# A nanobody against a PVC group 3-keto-disaccharide hydrolase domain-containing protein

Target sequence: MDDRKLLESGPRSKRLFTNFALHVEFLLPFKPEGRGQDRANSGVYLQDRYEVQVLDSFGLKGLNNECGAIYGKTAPSVNMCFPPLQWQTYDANFQAAQFNGDGKKIKNALVTLRHNGVIVLDRVEINGPTGGGKPESPAGGAIQLQGHGNPVFYRNIWIVPKD

Starting nanobody, numbered sequentially rather than by an antibody scheme: QVQLQESGGGLEQPGGSLRLSCATSGVTYNIIDMGWYRQAPGKQRELVATFLKGIRPKYADFVEGRFTISRDNAKNTVYLQMNGLRPEDTAVYYCHAKEATREAGENIDYWGQGTQVTVSS

Folding the sequences together gives this model.
Amino acid sequence: MDDRKLLESGPRSKRLFTNFALHVEFLLPFKPEGRGQDRANSGVYLQDRYEVQVLDSFGLKGLNNECGAIYGKTAPSVNMCFPPLQWQTYDANFQAAQFNGDGKKIKNALVTLRHNGVIVLDRVEINGPTGGGKPESPAGGAIQLQGHGNPVFYRNIWIVPKD
Amino acid sequence: QVQLQESGGGLEQPGGSLRLSCATSGVTYNIIDMGWYRQAPGKQRELVATFLKGIRPKYADFVEGRFTISRDNAKNTVYLQMNGLRPEDTAVYYCHAKEATREAGENIDYWGQGTQVTVSS
């Protein structure tokens, strides 16, 4: 297995979505020798543009690069991460950025995220792509599970378009 | 606070190689991105290479496979291996780190003092 491929890409939806509700369950491996971003790093990309961080952040402060964050942009309001080896849930409601007839953005994308049943991002505006994300446009985008060489397991993924 | 110090710049011929080093000090566990930028005279500072999420390399398009970013966590050092140097690579190269936060607003950016790379024409 080519670990570089797991780090650079992961499962990606065939359909493109604009507004949607997303449910995903994930299982973080136990990586006792890892620190910070090396502990079970993964992510859920909304429209290939915005990363909701997946990381073993159990017991940490809940920074904007830890589990439940919009990576590098918005920290979760509370750290709801479970210990590794326990199934966890993300439930997201997402509204895409909106553009006018000249192709200029007039509204930021908006996300509400529940982590393990608790709202940790409440109608958070996302002002642009996260690192590694594709440029914003009026077009829809895929949902992608990003691999970084950590064996994070995902199950029970469902997406409801809300156009 | 994070402090960054670059070394390894110098004068080189086209097609030559240099290896830049960035020694880091201070607490670095909460780093979003860390890598290299460059600034040529009269131009804006531009990304060369960075570790996204502290682990995944990302390169500017102009790198074209010629440069490789790497790190040695035991030495708290990040490297930029520069091969196939061209005159247009002449610039001051800066080490950069972006620190994570809980606060709304901008992340904290740290910059080194820079190291000059000159490739003769």
């Amino acid at each position: 297995m080519d670990d570089r491929k797991l780090l650079e890409s992961g499962p990606r939806s065939k359909r493109l979505f604009t507004n949607f509700a997303l449910h995903v369950e994930f299982l973080l491996p136990f990586k006792p020798e890892g620190r910070g971003q090396d502990r079970a790093n993964s992510g859920v990309y909304l429209q290939d543009r915005y990363e909701v961080q997946v990381l073993d952040s159990f017991g940490l402060k809940g920074l904007n690069n830890e589990c439940g964050a919009i990576y590098g942009k918005t920290a979760p309001s509370v750290n709801m991460c479970f210990p590794p080896l326990q199934w966890q849930t993300y439930d997201a409601n997402f509204q895409a950025a909106q553009f006018n007839g000249d192709g200029k953005k007039i509204k930021n994308a908006l996300v509400t995220l529940r982590h393990n049943g608790v709202i940790v991002l409440d109608r958070v505006e996302i002002n642009g792509p996260t690192g590694g994300g594709k440029p914003e446009s009026p077009a829809g985008g895929a949902i992608q599970l990003q691999g970084h060489g950590n064996p994070v397991f995902y199950r029970n993924i469902w997406i409801v378009p809300k156009d | 606070q994070v402090q960054l110090q670059e070394s390894g710049g110098g004068l080189e011929q086209p097609g030559g190689s240099l290896r830049l080093s960035c020694a880091t000090s201070g607490v670095t566990y909460n780093i979003i991105d860390m890598g290299w930028y460059r600034q040529a005279p009269g131009k804006q500072r531009e990304l060369v290479a960075t570790f996204l999420k502290g682990i995944r390399p990302k390169y500017a398009d102009f790198v074209e496979g010629r440069f490789t970013i790497s790190r040695d966590n035991a030495k708290n050092t990040v490297y930029l291996q520069m091969n196939g140097l061209r005159p247009e690579d002449t610039a001051v190269y800066y080490c950069h780190a972006k620190e994570a936060t809980r606060e709304a607003g901008e992340n904290i950016d740290y910059w080194g003092q820079g190291t000059q790379v000159t490739v003769s024409s």

All structures and binding outcomes here were predicted from models of the interface, not measured.

## The CDR2 and CDR3 loops

The first variant combined K53R, I55L and R102Q, and it ranked far lower than the starting design. Binder K53 had formed a salt bridge with target E51 and hydrogen bonds to target N41, Q53 and the S42 backbone. Binder I55 had rested against target N41 and H148, while binder R102 had hydrogen-bonded to loop backbone. The variant could not be placed reliably on the target, so the responsible edit remained unknown.

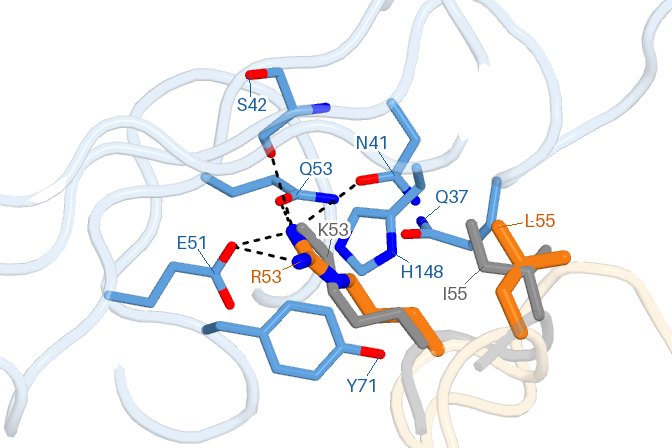
K53R and I55L near target N41, E51, Q53 and H148, with old side chains gray, new ones orange and target residues blue. These views use one predicted model apiece and draw its polar contacts as dashes; the discussion ignores those that don't recur across predictions.

Pairing N30Q in CDR1 with R102F in CDR3 gave much lower predicted affinity. Both original residues had touched target L63, and the arginine had hydrogen-bonded to the backbone of target K61, G62, P76 and S77. A phenyl ring cannot donate such bonds, a plausible explanation, although no dependable complex emerged to check it against.

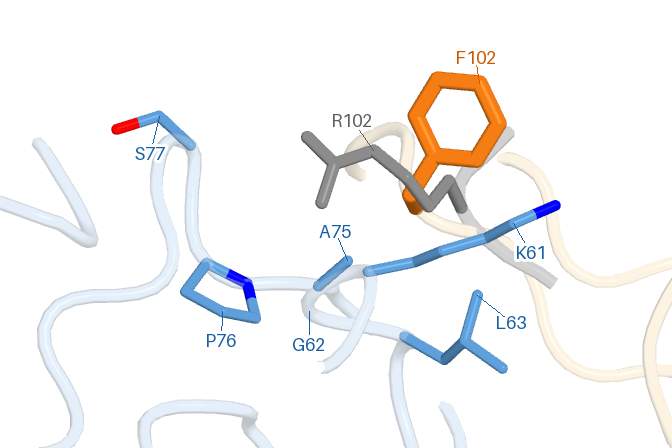
R102F beside target K61, G62, L63, P76 and S77.

## CDR1, CDR2 and the surface around target Y71

With I32L and L52F, the design ranked higher and became the running best. Binder L32 kept the backbone hydrogen bond to target Y71 and the packing on Y71 and G72, and also reached target N65. Binder F52 covered target G131 and G132, where leucine had met only G131. Glycines leave backbone exposed for a flat ring to lie on, but either edit could have supplied the gain.

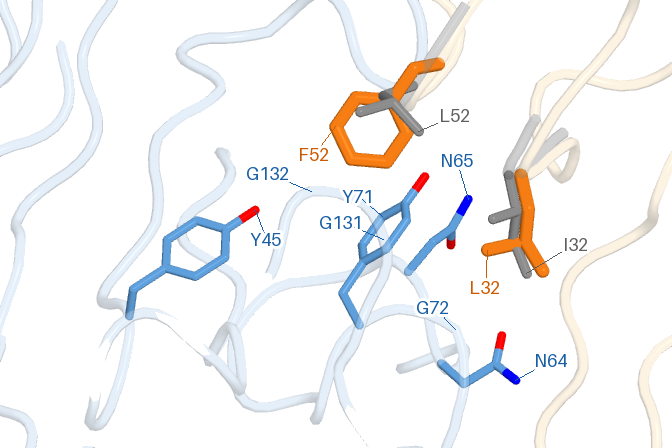
I32L and L52F with target N65, Y71, G72, G131 and G132.

Predicted affinity fell below the running best when the reversal L32I was joined by K53G and R56Q. Binder I32 lacked leucine's contact with target N65 and its bond to Y71, and binder Q56 let go of target H148. Glycine at 53 gave up the lysine's whole polar network and only grazed target Y71. Any of these losses could have contributed.

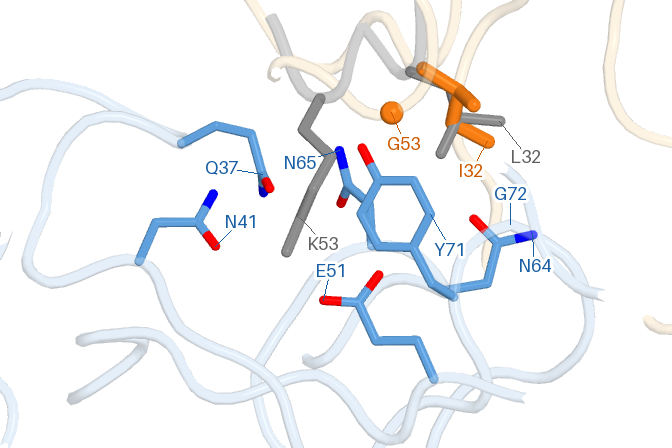
K53G and L32I with target N41, E51, N65 and Y71.

Two methionines in CDR1, N30M and L32M, ranked lower. Binder M30 still touched target L63, and binder M32 kept leucine's packing partners, but its backbone bond to target Y71 was gone. Binder A100 also lost its packing on target N65. The more flexible side chains may have seated the loops less well.

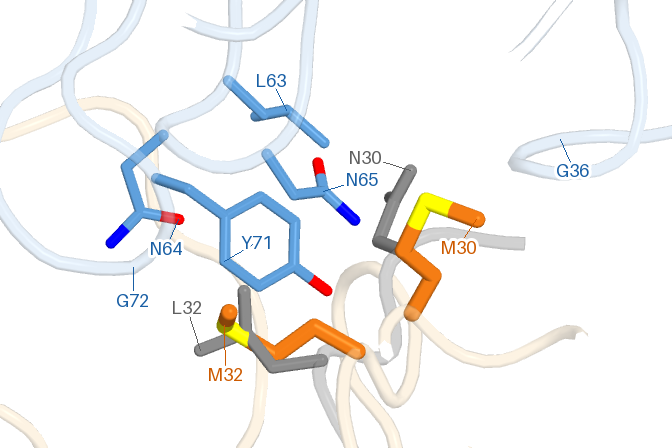
L32M and N30M near target L63, N65, Y71 and G72.

Y29F left predicted affinity about the same and was not kept. The binder's tyrosine had leaned on target R35 and G36, whereas phenylalanine found no lasting partner, suggesting that this contact contributed little.

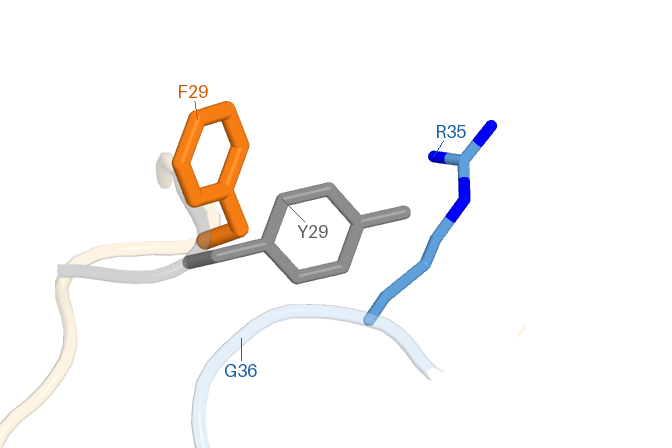
Y29F beside target R35 and G36.

## CDR3 at target N64, and the flank of CDR2

The single edit T101N raised predicted affinity and was carried forward. Both residues bonded to target N64 through their backbone, so the visible changes lay next door. Binder R102 gained packing and a backbone-to-backbone hydrogen bond with target A75, and binder A104 gained a similar bond with target K73. Meanwhile, binder A100 and R102 left target L63, and R102 lost its bond to target K61. Asparagine, lacking threonine's branch near the main chain, may have let CDR3 pair more closely with the target's backbone.

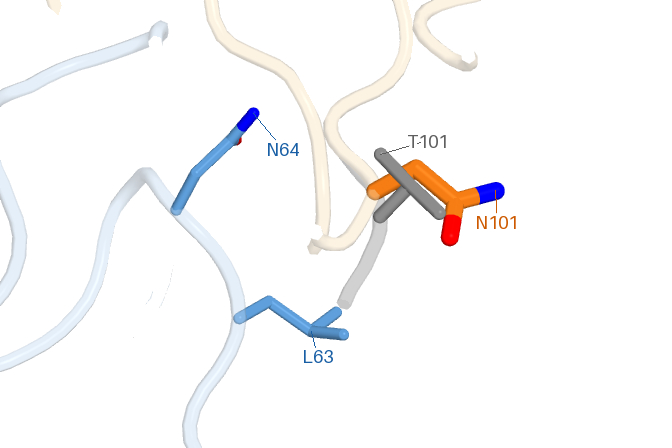
T101N next to target L63 and N64.

A variant carrying Y59W and A100L ranked far below the running best. Binder Y59 had only brushed target D2, while binder A100 had sat against target N65. Leucine may have crowded a spot suited to a methyl group, but there was no trustworthy bound structure, and the tryptophan could not be excluded.

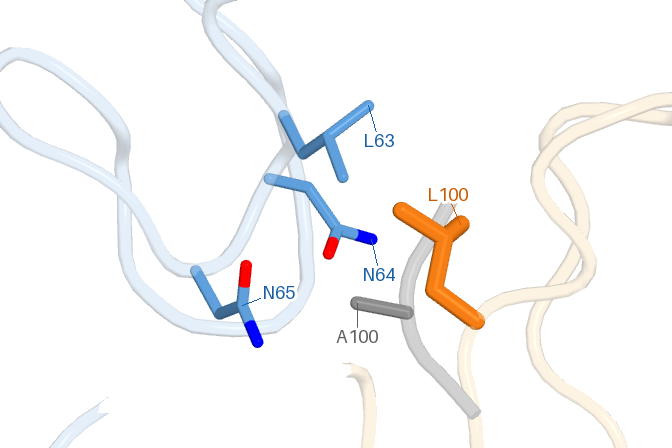
A100L with target L63, N64 and N65.

On its own, Y59Q made no appreciable difference to the ranking and was set aside. The faint contact with target D2 vanished, and binder F52 traded target Y71 for G132. Position 59 apparently did not need its ring.

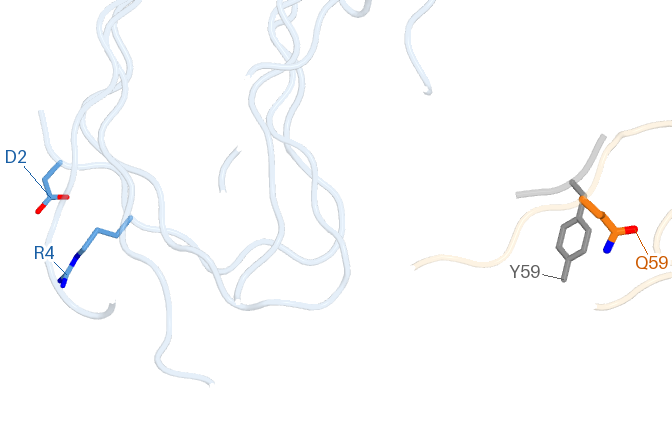
Y59Q near target D2 and R4.

K58R with E103S ranked about level, leaving the running best unchanged. Binder R58 lost a marginal contact with target G132. Binder S103 made a backbone hydrogen bond to target N64, where glutamate had skimmed N64, K73 and T74. A new hydrogen bond thus did not guarantee a higher rank.

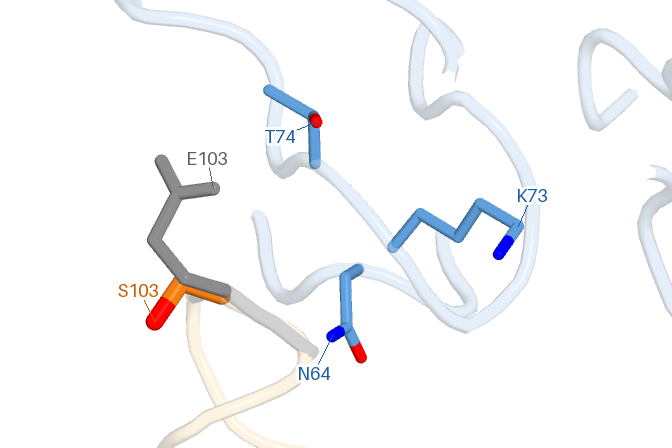
E103S beside target N64, K73 and T74.

## Target G36 and H148

Together, Y29H, I31M and R56Y gave higher predicted affinity, and all three entered the running best. Binder H29 touched target G36 but no longer R35, and position 31 stayed at the margin. Binder Y56 packed against target N41 and H148, giving up arginine's hydrogen bonds to H148 and the G147 backbone. Neighbouring binder I55 lost its packing on target N41 and H148. An aromatic ring may suit that histidine surface, but the edits were not tested separately.

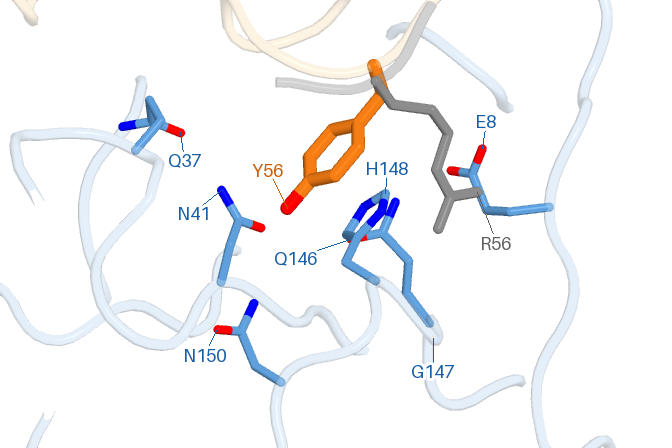
R56Y with target N41, G147 and H148.

## The CDR3 tip and binder position 58

R102H ranked far lower. The binder's arginine had hydrogen-bonded to the backbone of target G62, A75 and P76, whereas histidine merely rested on target L63. Binder N101 also lost its bonds to target N64, and binder A100 its contact with target N65. Arginine's reach and multiple hydrogen-bond donors probably anchored this entire stretch, consistent with the earlier variants containing glutamine or phenylalanine here.

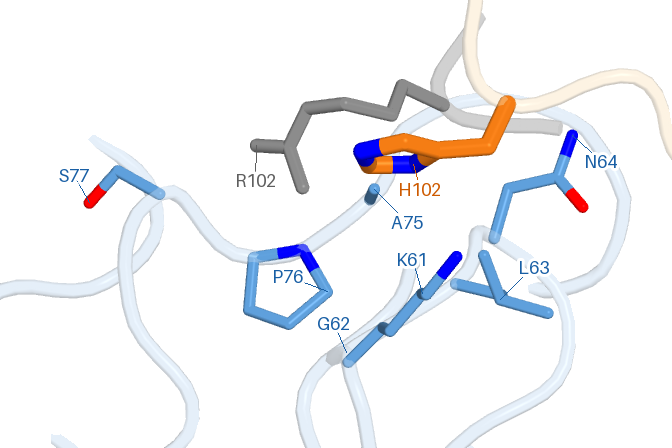
R102H among target G62, L63, A75 and P76.

Predicted affinity held steady with K58M, which was not adopted. A salt bridge to target E8 gave way to glancing contacts with target R4 and L6. Elsewhere, binder K53 gained a bond to target H148, and binder H29 moved from target G36 to R35. The bridge may have been worth little, as is common when water competes for charges.

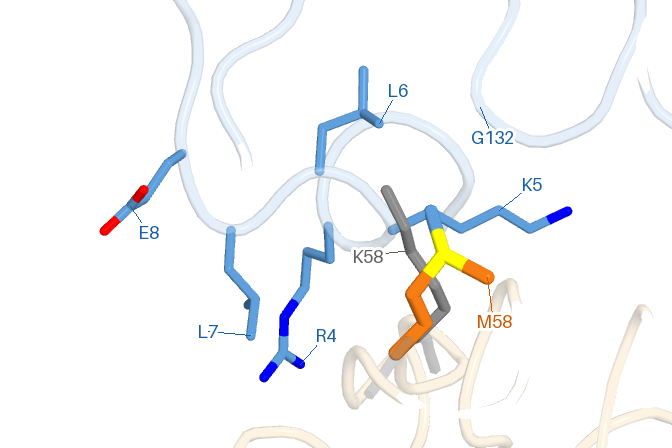
K58M near target R4, L6 and E8.

For A104E, predicted affinity was much lower. The binder's alanine had packed against target K73 and paired with its backbone. Despite its complementary charge, glutamate made no stable target contact. Backbone pairing also broke between binder N101 and target N64, and between binder R102 and target A75, although binder Y56 gained a bond to target N150. The larger, charged residue probably disturbed the fit of CDR3.

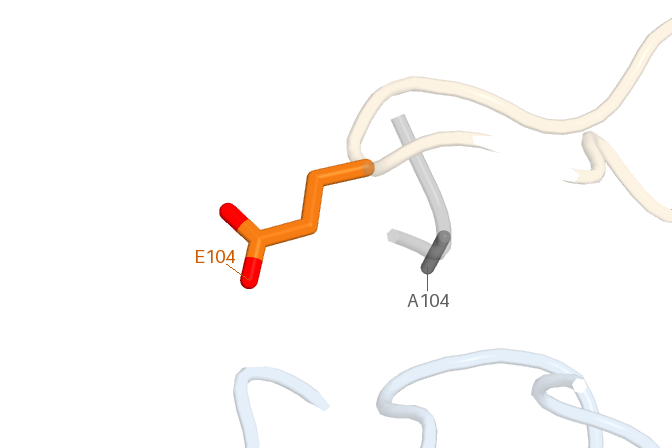
A104E with the old binder laid onto the new pose and no target residue near enough to draw.

Combining K58M with K98E produced a similar rank to the running best, and neither edit was kept. Binder M58 lost the bridge to target E8 and only brushed G132. Position 98 had no persistent target contact with either charge, which may explain why the reversal was tolerated.

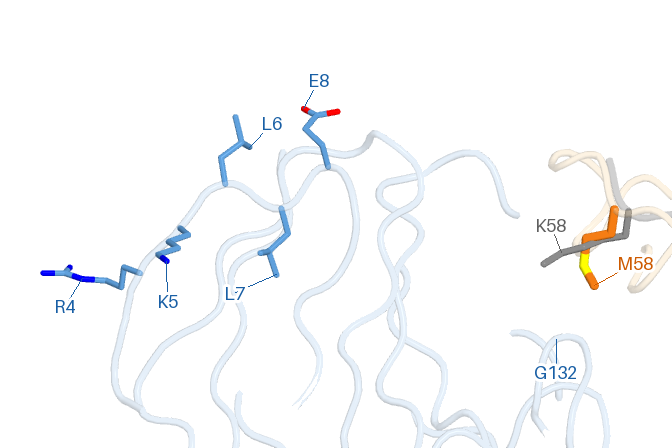
K58M with target E8 and G132.

## Target N65, G72 and the pocket around N41

The variant with N30T, L32F and N107L ranked far lower. Binder N30 had made a backbone bond to target N65, binder L32 had fitted against target N65, Y71 and G72, and binder N107 had bonded to target N64 and the G72 backbone. Crowding by phenylalanine and loss of the amide at 107 were both plausible causes, but no reliable arrangement was predicted to distinguish them.

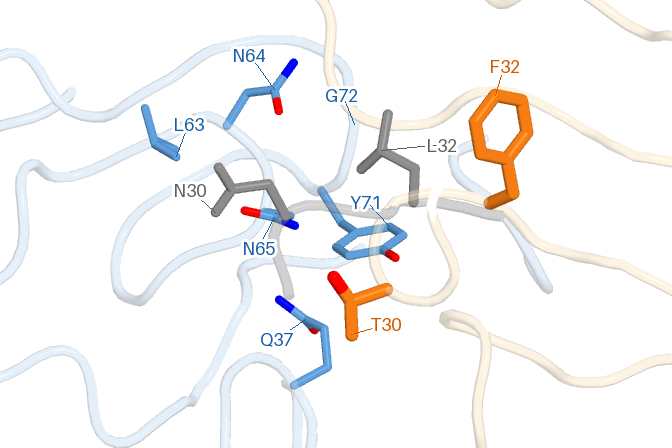
L32F and N30T near target N65, Y71 and G72.

H29Y, Y56T and K58M together left predicted affinity essentially unchanged and were not carried forward. Binder Y29 grazed target R35 and Q37 instead of packing on G36, and binder T56 replaced ring packing with a hydrogen bond to target H148. The bridge to target E8 disappeared, as did binder I55's contact with target D38. Binder N30 gained packing on target G36 and bonds to Q37 and N65, perhaps offsetting those losses.

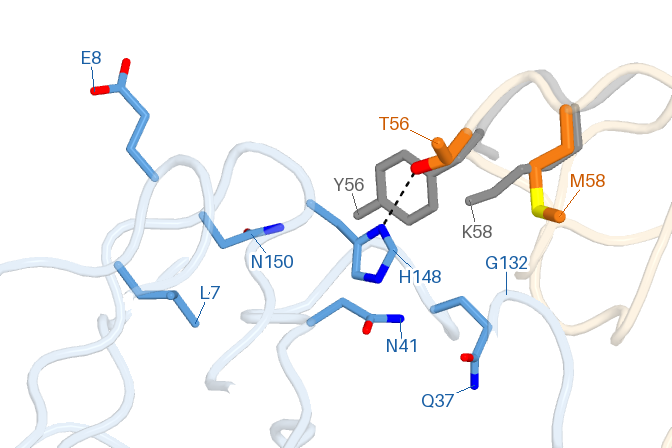
Y56T and K58M with target E8, N41, G132 and H148.

Predicted affinity dropped sharply with K53F and N101Q. The nanobody shifted on the target, and binder F53 lay against target Q37, without lysine's bonds to N41, S42, E51 and Q53. Binder Q101 retained backbone pairing with target N64 but lost the other bond to it. A nonpolar ring seemed poorly matched to the lysine's polar pocket, though its effect was not isolated.

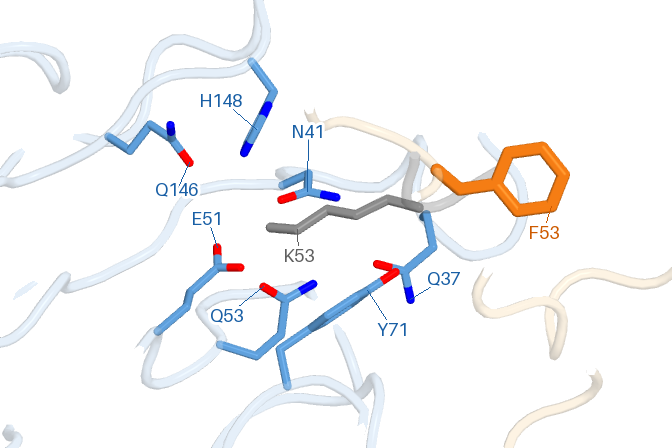
K53F among target Q37, N41, E51 and Q53.

## The whole interface

The best design carried Y29H, I31M, I32L, L52F, R56Y and T101N. It ranked far higher than the start, and its interface was predicted with confidence.

Final sequence: QVQLQESGGGLEQPGGSLRLSCATSGVTHNMLDMGWYRQAPGKQRELVATFFKGIYPKYADFVEGRFTISRDNAKNTVYLQMNGLRPEDTAVYYCHAKEANREAGENIDYWGQGTQVTVSS

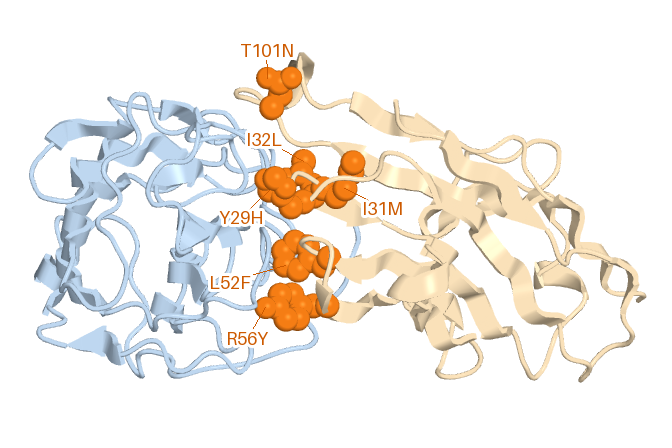
The final complex, with the target pale blue, the binder pale orange and side chains that differ from the start as orange spheres.

The predictions favored a CDR3 that paired its backbone with target N64, K73 and A75. Single edits gave the clearest support for asparagine at binder position 101, a long, hydrogen-bonding arginine at 102 and a small alanine at 104. Evidence for keeping binder A100 small and N107 polar came only from combined edits.

Elsewhere, the favored designs placed binder K53 in the polar pocket at target E51, binder L32 against target Y71 and G72, and binder F52 over target G131, though none of these choices was tested alone. Binder position 56 could meet target H148 with either a ring or a hydrogen bond, and positions 29, 58, 59, 98 and 103 tolerated at least some change. The predictions argued against replacing binder R102 or K53, placing glutamate at 104, or adding bulk at 32 or 100.